# Edits to a minibinder against a Streptomyces maturase-domain protein

The target is a group II intron maturase-specific domain-containing protein from Streptomyces, or possibly one domain of it.

Target sequence: MVHLDEGFDFLGFNIRKYSGKTLIKPSKEAVKRITETVREMTRSLCQAPTTEVIRHLNPAIKGWSTYYRGAVSSEIFASLDHYMWKRMWRWAVRRHPRKSKQWILDKYWGKYLYPARKDSWVFGDKETGKYLCKFAWTRITRHIPVKGTVVQG

Starting binder: MKLTDEQIIEIVKYLASQLPDNADELDFYQAAVKYLEENGLEENRQAVFDKIDEYEDKSENFVAYIKSQ

All structures and binding effects described here are computed, and none has been measured.

## 1. L26F+E56Q

Predicted affinity falls with L26F+E56Q, so the starting design remains the running best. In that design, Leu26 on binder helix 2 rests against target Val93, Lys101 and Ile104, while Glu56 on helix 3 forms a salt bridge with target Arg90. The candidate cannot be placed reliably on the target. Added bulk, lost charge or both could be responsible.

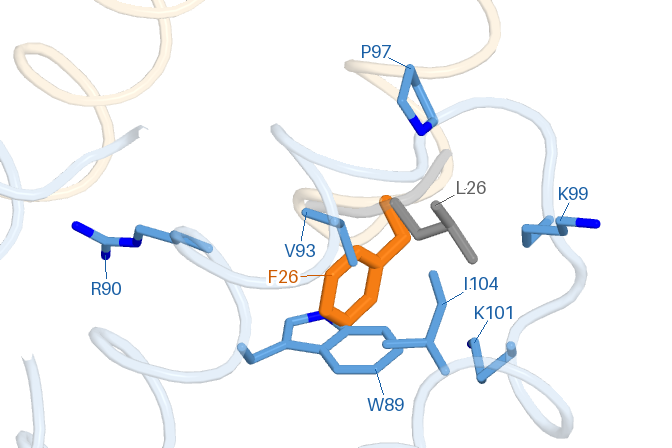
L26F overlaid on the earlier pose near target Val93, Lys101 and Ile104, with the old side chain gray, the new one orange and target residues blue. Here and below, any dashes link polar atoms that lie close in one sampled model; the text follows the consensus of the predictions, so the two can differ.

## 2. L26Y

L26Y leaves predicted affinity about level and is not kept. The tyrosine retains the leucine's partners, touches target Ser100 and hydrogen-bonds to the backbone of target Lys99. The site appears to have room for an aromatic ring, but the extra contacts bring no clear benefit.

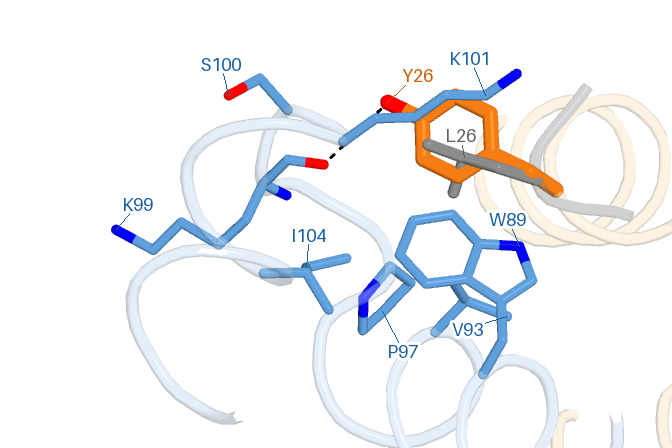
L26Y beside target Val93, Lys99, Ser100, Lys101 and Ile104.

## 3. D24L+E37Q

D24L+E37Q is expected to hurt and is set aside. In the running best, Asp24 in a binder loop pairs with target Lys101, and Glu37 on helix 2 pairs with target Arg98. Each edit removes a negative charge facing a basic residue, a plausible cost, although the candidate yields no dependable pose to inspect.

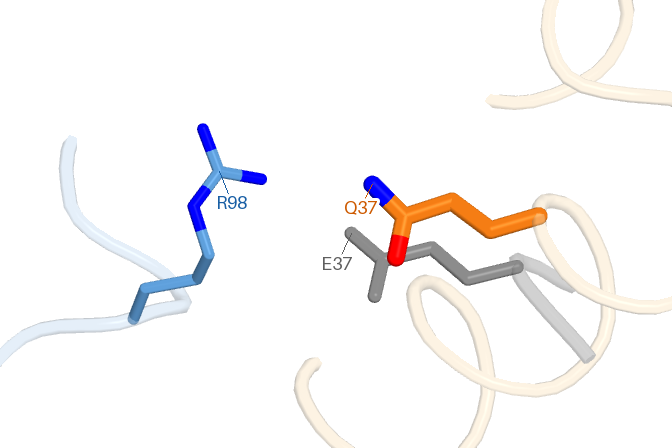
E37Q beside target Arg98.

## 4. Q46E+E56D

With Q46E+E56D, predicted affinity rises, and the candidate becomes the running best. Both edits lie on binder helix 3. Gln46 only grazes target Cys46 and Arg94, whereas Glu46 forms a salt bridge with Arg94. The shorter binder Asp56 keeps its bridge to target Arg90, and binder Asp53 switches from target Arg87 to Arg94. Another acid probably suits this arginine-rich surface, but neither edit is tested alone.

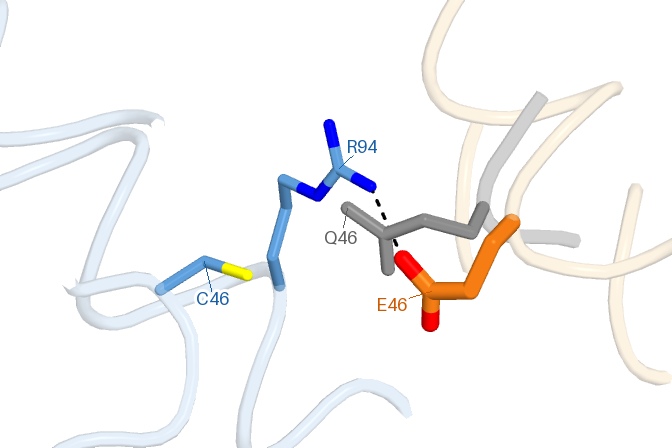
Q46E near target Cys46 and Arg94.

## 5. F28Q

F28Q is expected to help and is carried forward. Neither phenylalanine nor glutamine makes a lasting contact with the target from this position on binder helix 2, and binder Asp56 loses its hold on target Arg90. The contacts do not explain the gain.

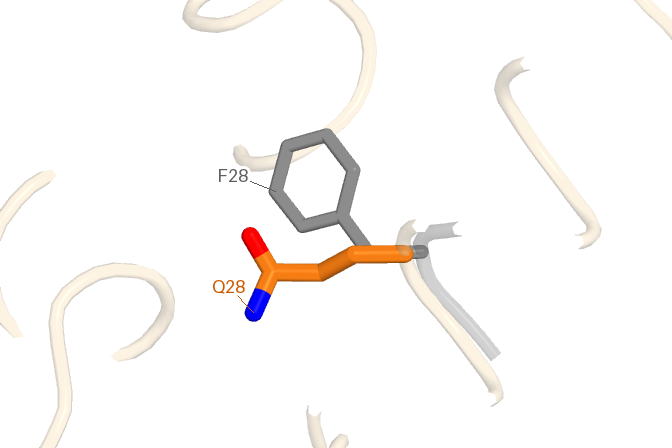
F28Q, with no target residue close enough to draw.

## 6. Q30R+E37D

Q30R+E37D lowers predicted affinity and is dropped. Both helix 2 positions keep their roles: binder Arg30, like the glutamine, hydrogen-bonds to the backbone of target Pro97 and Lys99, and binder Asp37 still pairs with target Arg98. However, binder Arg45 now lies close to that arginine, so repulsion between like charges may contribute.

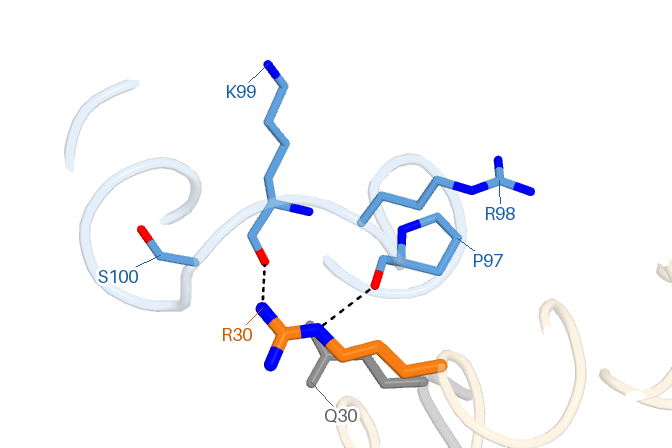
Q30R alongside target Pro97, Arg98, Lys99 and Ser100.

## 7. E25F+Q30V

Predicted affinity falls sharply with E25F+Q30V, and the running best stands. On binder helix 2, Phe25 leans against target Arg90 without the salt bridge that Glu25 makes. Binder Val30 still touches target Pro97 but lacks the glutamine's hydrogen bonds to the Pro97 and Lys99 backbone. Trading polar interactions for nonpolar contact is a likely cause, even though binder Asp53 and Asp56 take up bridges to target Arg90.

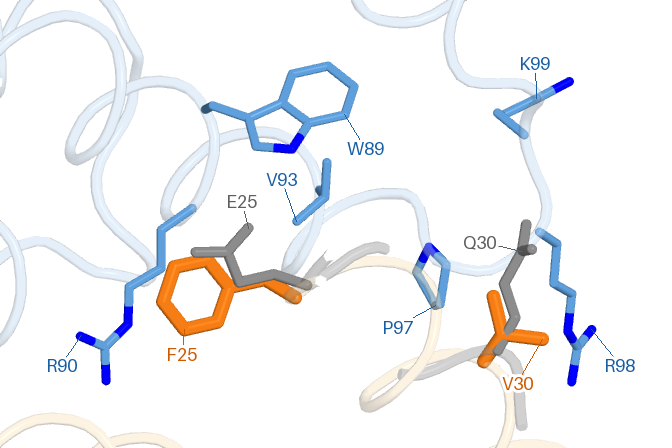
E25F+Q30V near target Arg90, Pro97 and Lys99.

## 8. F49E

F49E is expected to hurt badly and is not kept. Phe49 on binder helix 3 lies against target Arg94 and Pro97. The glutamate gains a salt bridge to Arg94 but loses Pro97, and binder Glu46 gives up its own bridge to that arginine. The edit seems to sacrifice the ring's broad surface merely to move an existing charge pair.

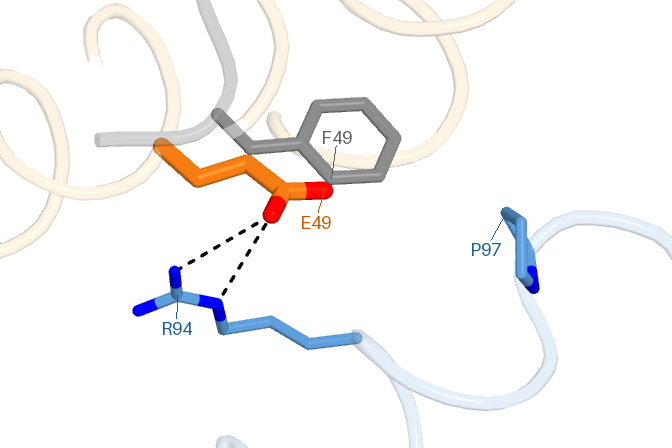
F49E beside target Arg94 and Pro97.

## 9. E25L+D53Q

E25L+D53Q brings a large fall in predicted affinity and is discarded. In the running best, binder Glu25 pairs with target Arg90, and Asp53 on binder helix 3 pairs with target Arg94. Neutral replacements cannot form salt bridges, which may account for the loss, but the candidate's position on the target is too uncertain to confirm this.

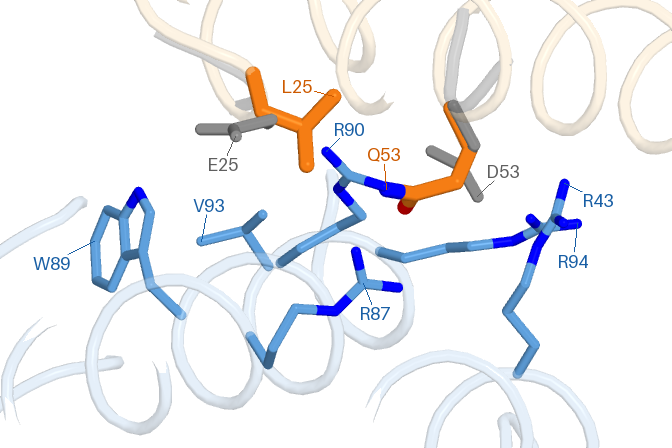
E25L+D53Q overlaid on the earlier pose near target Arg43, Arg87, Arg90 and Arg94.

## 10. E25A+Y29D

E25A+Y29D brings a large rise in predicted affinity, and both edits join Q46E, E56D and F28Q in the running best. On binder helix 2, Tyr29 rests against target Val93 and Arg94, whereas Asp29 forms salt bridges with target Arg90 and Arg94. Binder Ala25 gives up the glutamate's bridge to target Arg90 but sits against that residue and makes a backbone hydrogen bond to it.

The pose shifts as well. Binder Gln28 gains a hydrogen bond to target Arg90 and binder Asp50 pairs with target Arg43, while binder Gln30 releases target Lys99. A small residue at 25 may let Asp29 approach the arginines, although this candidate does not separate the edits.

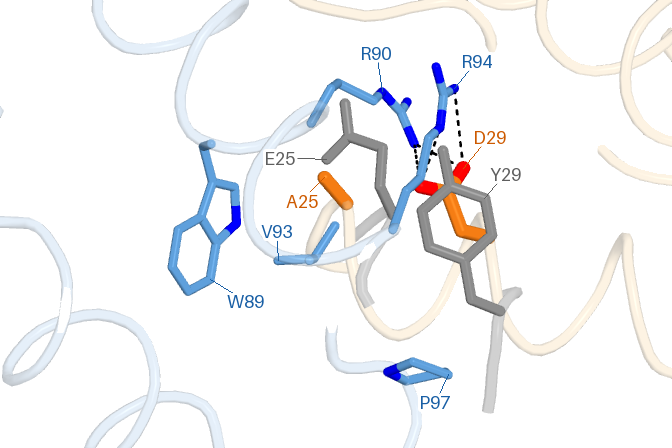
E25A+Y29D near target Arg90, Val93 and Arg94.

## 11. D5E+F49E

Against the new running best, D5E+F49E is expected to hurt and is not adopted. Position 5 on binder helix 1 has no stable target contact with either side chain. Binder Glu49 stays against target Arg94 and adds a salt bridge to target Arg43. As in candidate 8, a charge pair appears to be a poor substitute for the ring, though D5E could contribute.

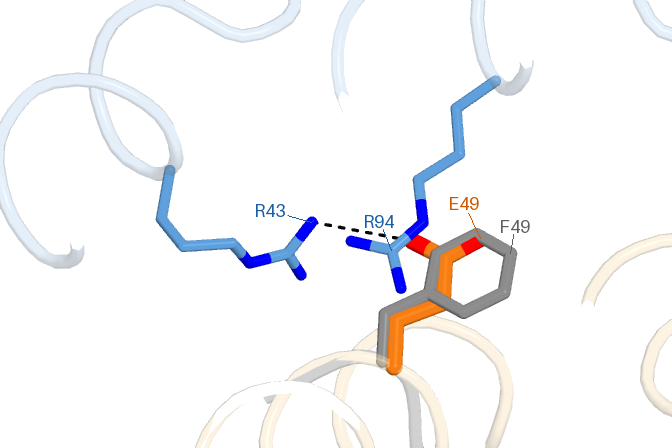
F49E beside target Arg43 and Arg94.

## 12. D53E+N61E

Predicted affinity falls steeply for D53E+N61E, leaving the running best unchanged. Binder Asp53 forms salt bridges with target Arg43, Arg87 and Arg94, of which the longer Glu53 retains only the last. In a binder loop, Asn61 skims target Arg90, while Glu61 pairs with target Arg39. The pose shifts, and binder Asp24 and Ala25 lose contacts. Charge alone may be insufficient at 53, but either edit could drive the movement.

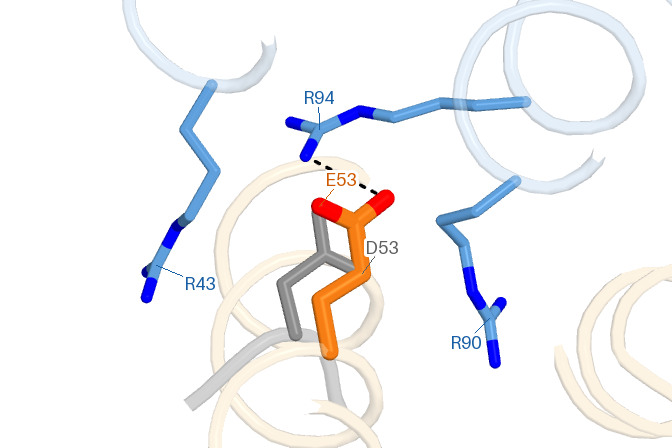
D53E near target Arg43, Arg90 and Arg94, with the old binder overlaid on the new pose.

## 13. D57Q

D57Q is expected to hurt substantially and is dropped. Asp57 on binder helix 3 forms a salt bridge with target Arg39 and a hydrogen bond with target Tyr83. Glutamine keeps the hydrogen bond and adds another to target Thr35, but meets Arg39 without a charge. The salt bridge is probably worth more than the contacts replacing it.

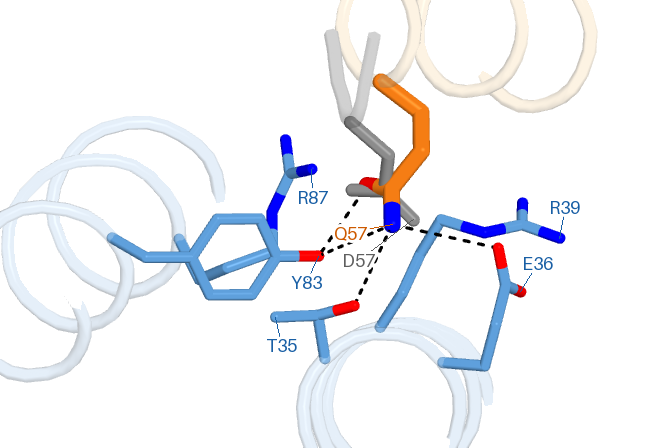
D57Q among target Thr35, Arg39 and Tyr83.

## 14. D56L

With D56L, predicted affinity falls by a wide margin, so binder Asp56 stays. The aspartate pairs with target Arg90 and makes a backbone hydrogen bond to target Lys86, whereas leucine hardly reaches Arg90. Binder Asp24 also loses its contacts with target Trp89 and Lys101, suggesting that the acid at 56 helps seat other parts of the interface.

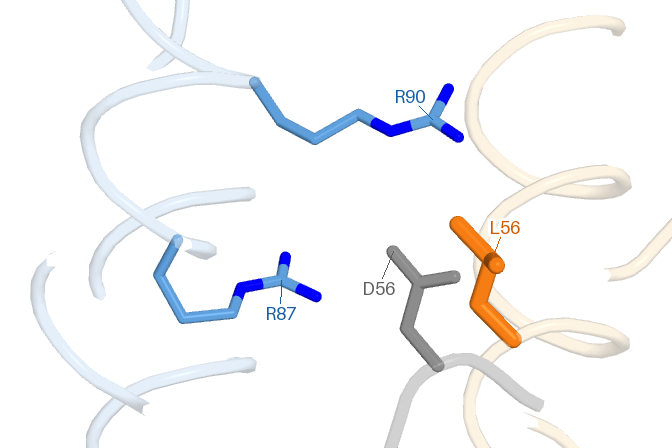
D56L near target Arg87 and Arg90.

## 15. D29A

D29A greatly lowers predicted affinity and is not kept. Alanine forfeits the salt bridges to target Arg90 and Arg94 and only brushes target Val93 and Pro97. New contacts elsewhere with target Pro97 and Arg98 do not compensate. This single edit shows that binder Asp29 matters in its own right, and suggests that candidate 10 gains from more than the removal of tyrosine.

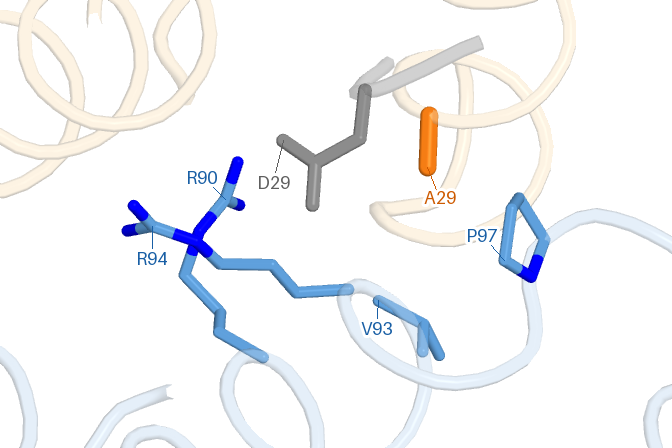
D29A near target Arg90, Val93, Arg94 and Pro97.

## 16. V12L

V12L is expected to make little difference, and the running best is retained. Neither valine nor leucine engages the target consistently from this site on binder helix 1, which fits a neutral result for a conservative edit.

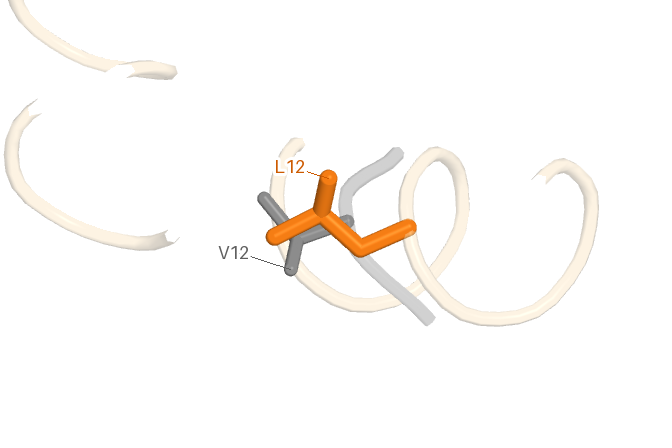
V12L, with no target residue near enough to show.

## 17. S17E+A25M

A large fall in predicted affinity follows S17E+A25M, and neither edit is kept. Position 17 on binder helix 1 has no persistent target contact before or after. Binder Met25 spreads across target Lys86, Trp89 and Arg90 but lacks the alanine's backbone hydrogen bond, and neighbouring binder Asp24 loses target Trp89 and Lys101. Crowding at 25 is plausible, although S17E cannot be excluded.

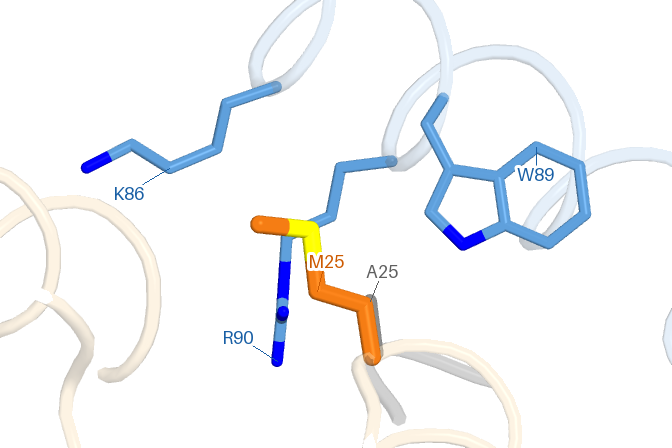
A25M beside target Lys86, Trp89 and Arg90.

## 18. E46K+N61E

E46K+N61E is expected to hurt severely and is discarded. In the running best, binder Glu46 pairs with target Arg43, and binder Asn61 makes only glancing contact with target Arg90. No trustworthy pose emerges for the candidate. Lysine could repel Arg43, but N61E also appears in candidate 12 and may share responsibility.

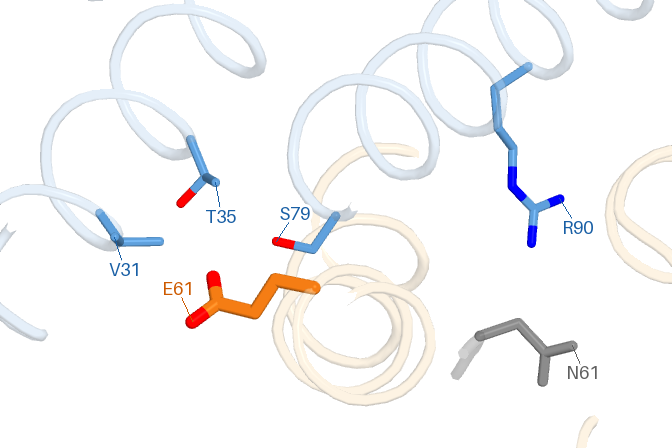
N61E overlaid on the earlier pose near target Val31, Thr35, Ser79 and Arg90.

## 19. D24E+D27N

Predicted affinity falls with D24E+D27N, and the running best holds. Binder Asp24 hydrogen-bonds to target Trp89 and nestles against it and Lys101, whereas Glu24 makes only a salt bridge to Lys101. On binder helix 2, Asn27 loses the bridge that Asp27 makes to the same lysine. The charge pair in effect changes hands, so the cost may lie in the lost Trp89 contact or in hydrogen bonds lost elsewhere to target His82 and Lys86.

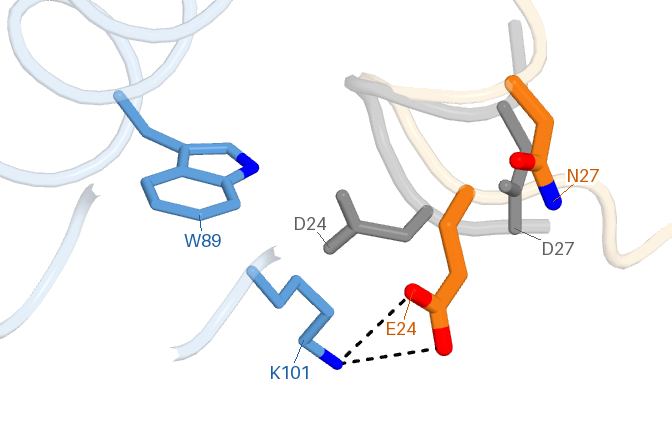
D24E+D27N beside target Trp89 and Lys101.

## The best design and what the target favors

The best design overall is candidate 10, which carries E25A+F28Q+Y29D+Q46E+E56D. Its predicted affinity is far above that of the start, and its interface is modelled with confidence.

Final binder: MKLTDEQIIEIVKYLASQLPDNADALDQDQAAVKYLEENGLEENREAVFDKIDEYDDKSENFVAYIKSQ

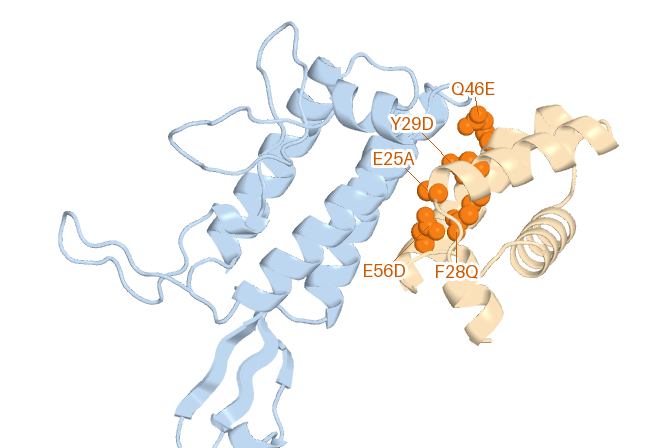
The final complex, with the target pale blue, the binder pale orange and side chains that differ from the start as orange spheres.

The predictions favor a binder that presents acids from helices 2 and 3 to the target's basic surface. Single edits give the clearest support to binder Asp29 against target Arg90 and Arg94, binder Asp56 against target Arg90, and binder Asp57 against target Arg39. Paired edits also point to binder Asp53 among target Arg43, Arg87 and Arg94, and to binder Glu46 beside target Arg43.

Around these acids, the predictions favor the ring of binder Phe49 against target Arg94, and glutamine over phenylalanine at binder position 28. With less certainty, they favor a small residue at 25, aspartate at 24 beside target Trp89, and glutamine at 30 to bond with the target backbone. Binder position 26 accepts leucine or tyrosine, at least in the starting design.

The edits to avoid are those that neutralize or reverse the interface acids, replace Phe49 with an acid, or, more tentatively, enlarge Ala25 or lengthen Asp24 or Asp53. A new salt bridge is not enough to raise predicted affinity when it comes at the expense of the contacts around it.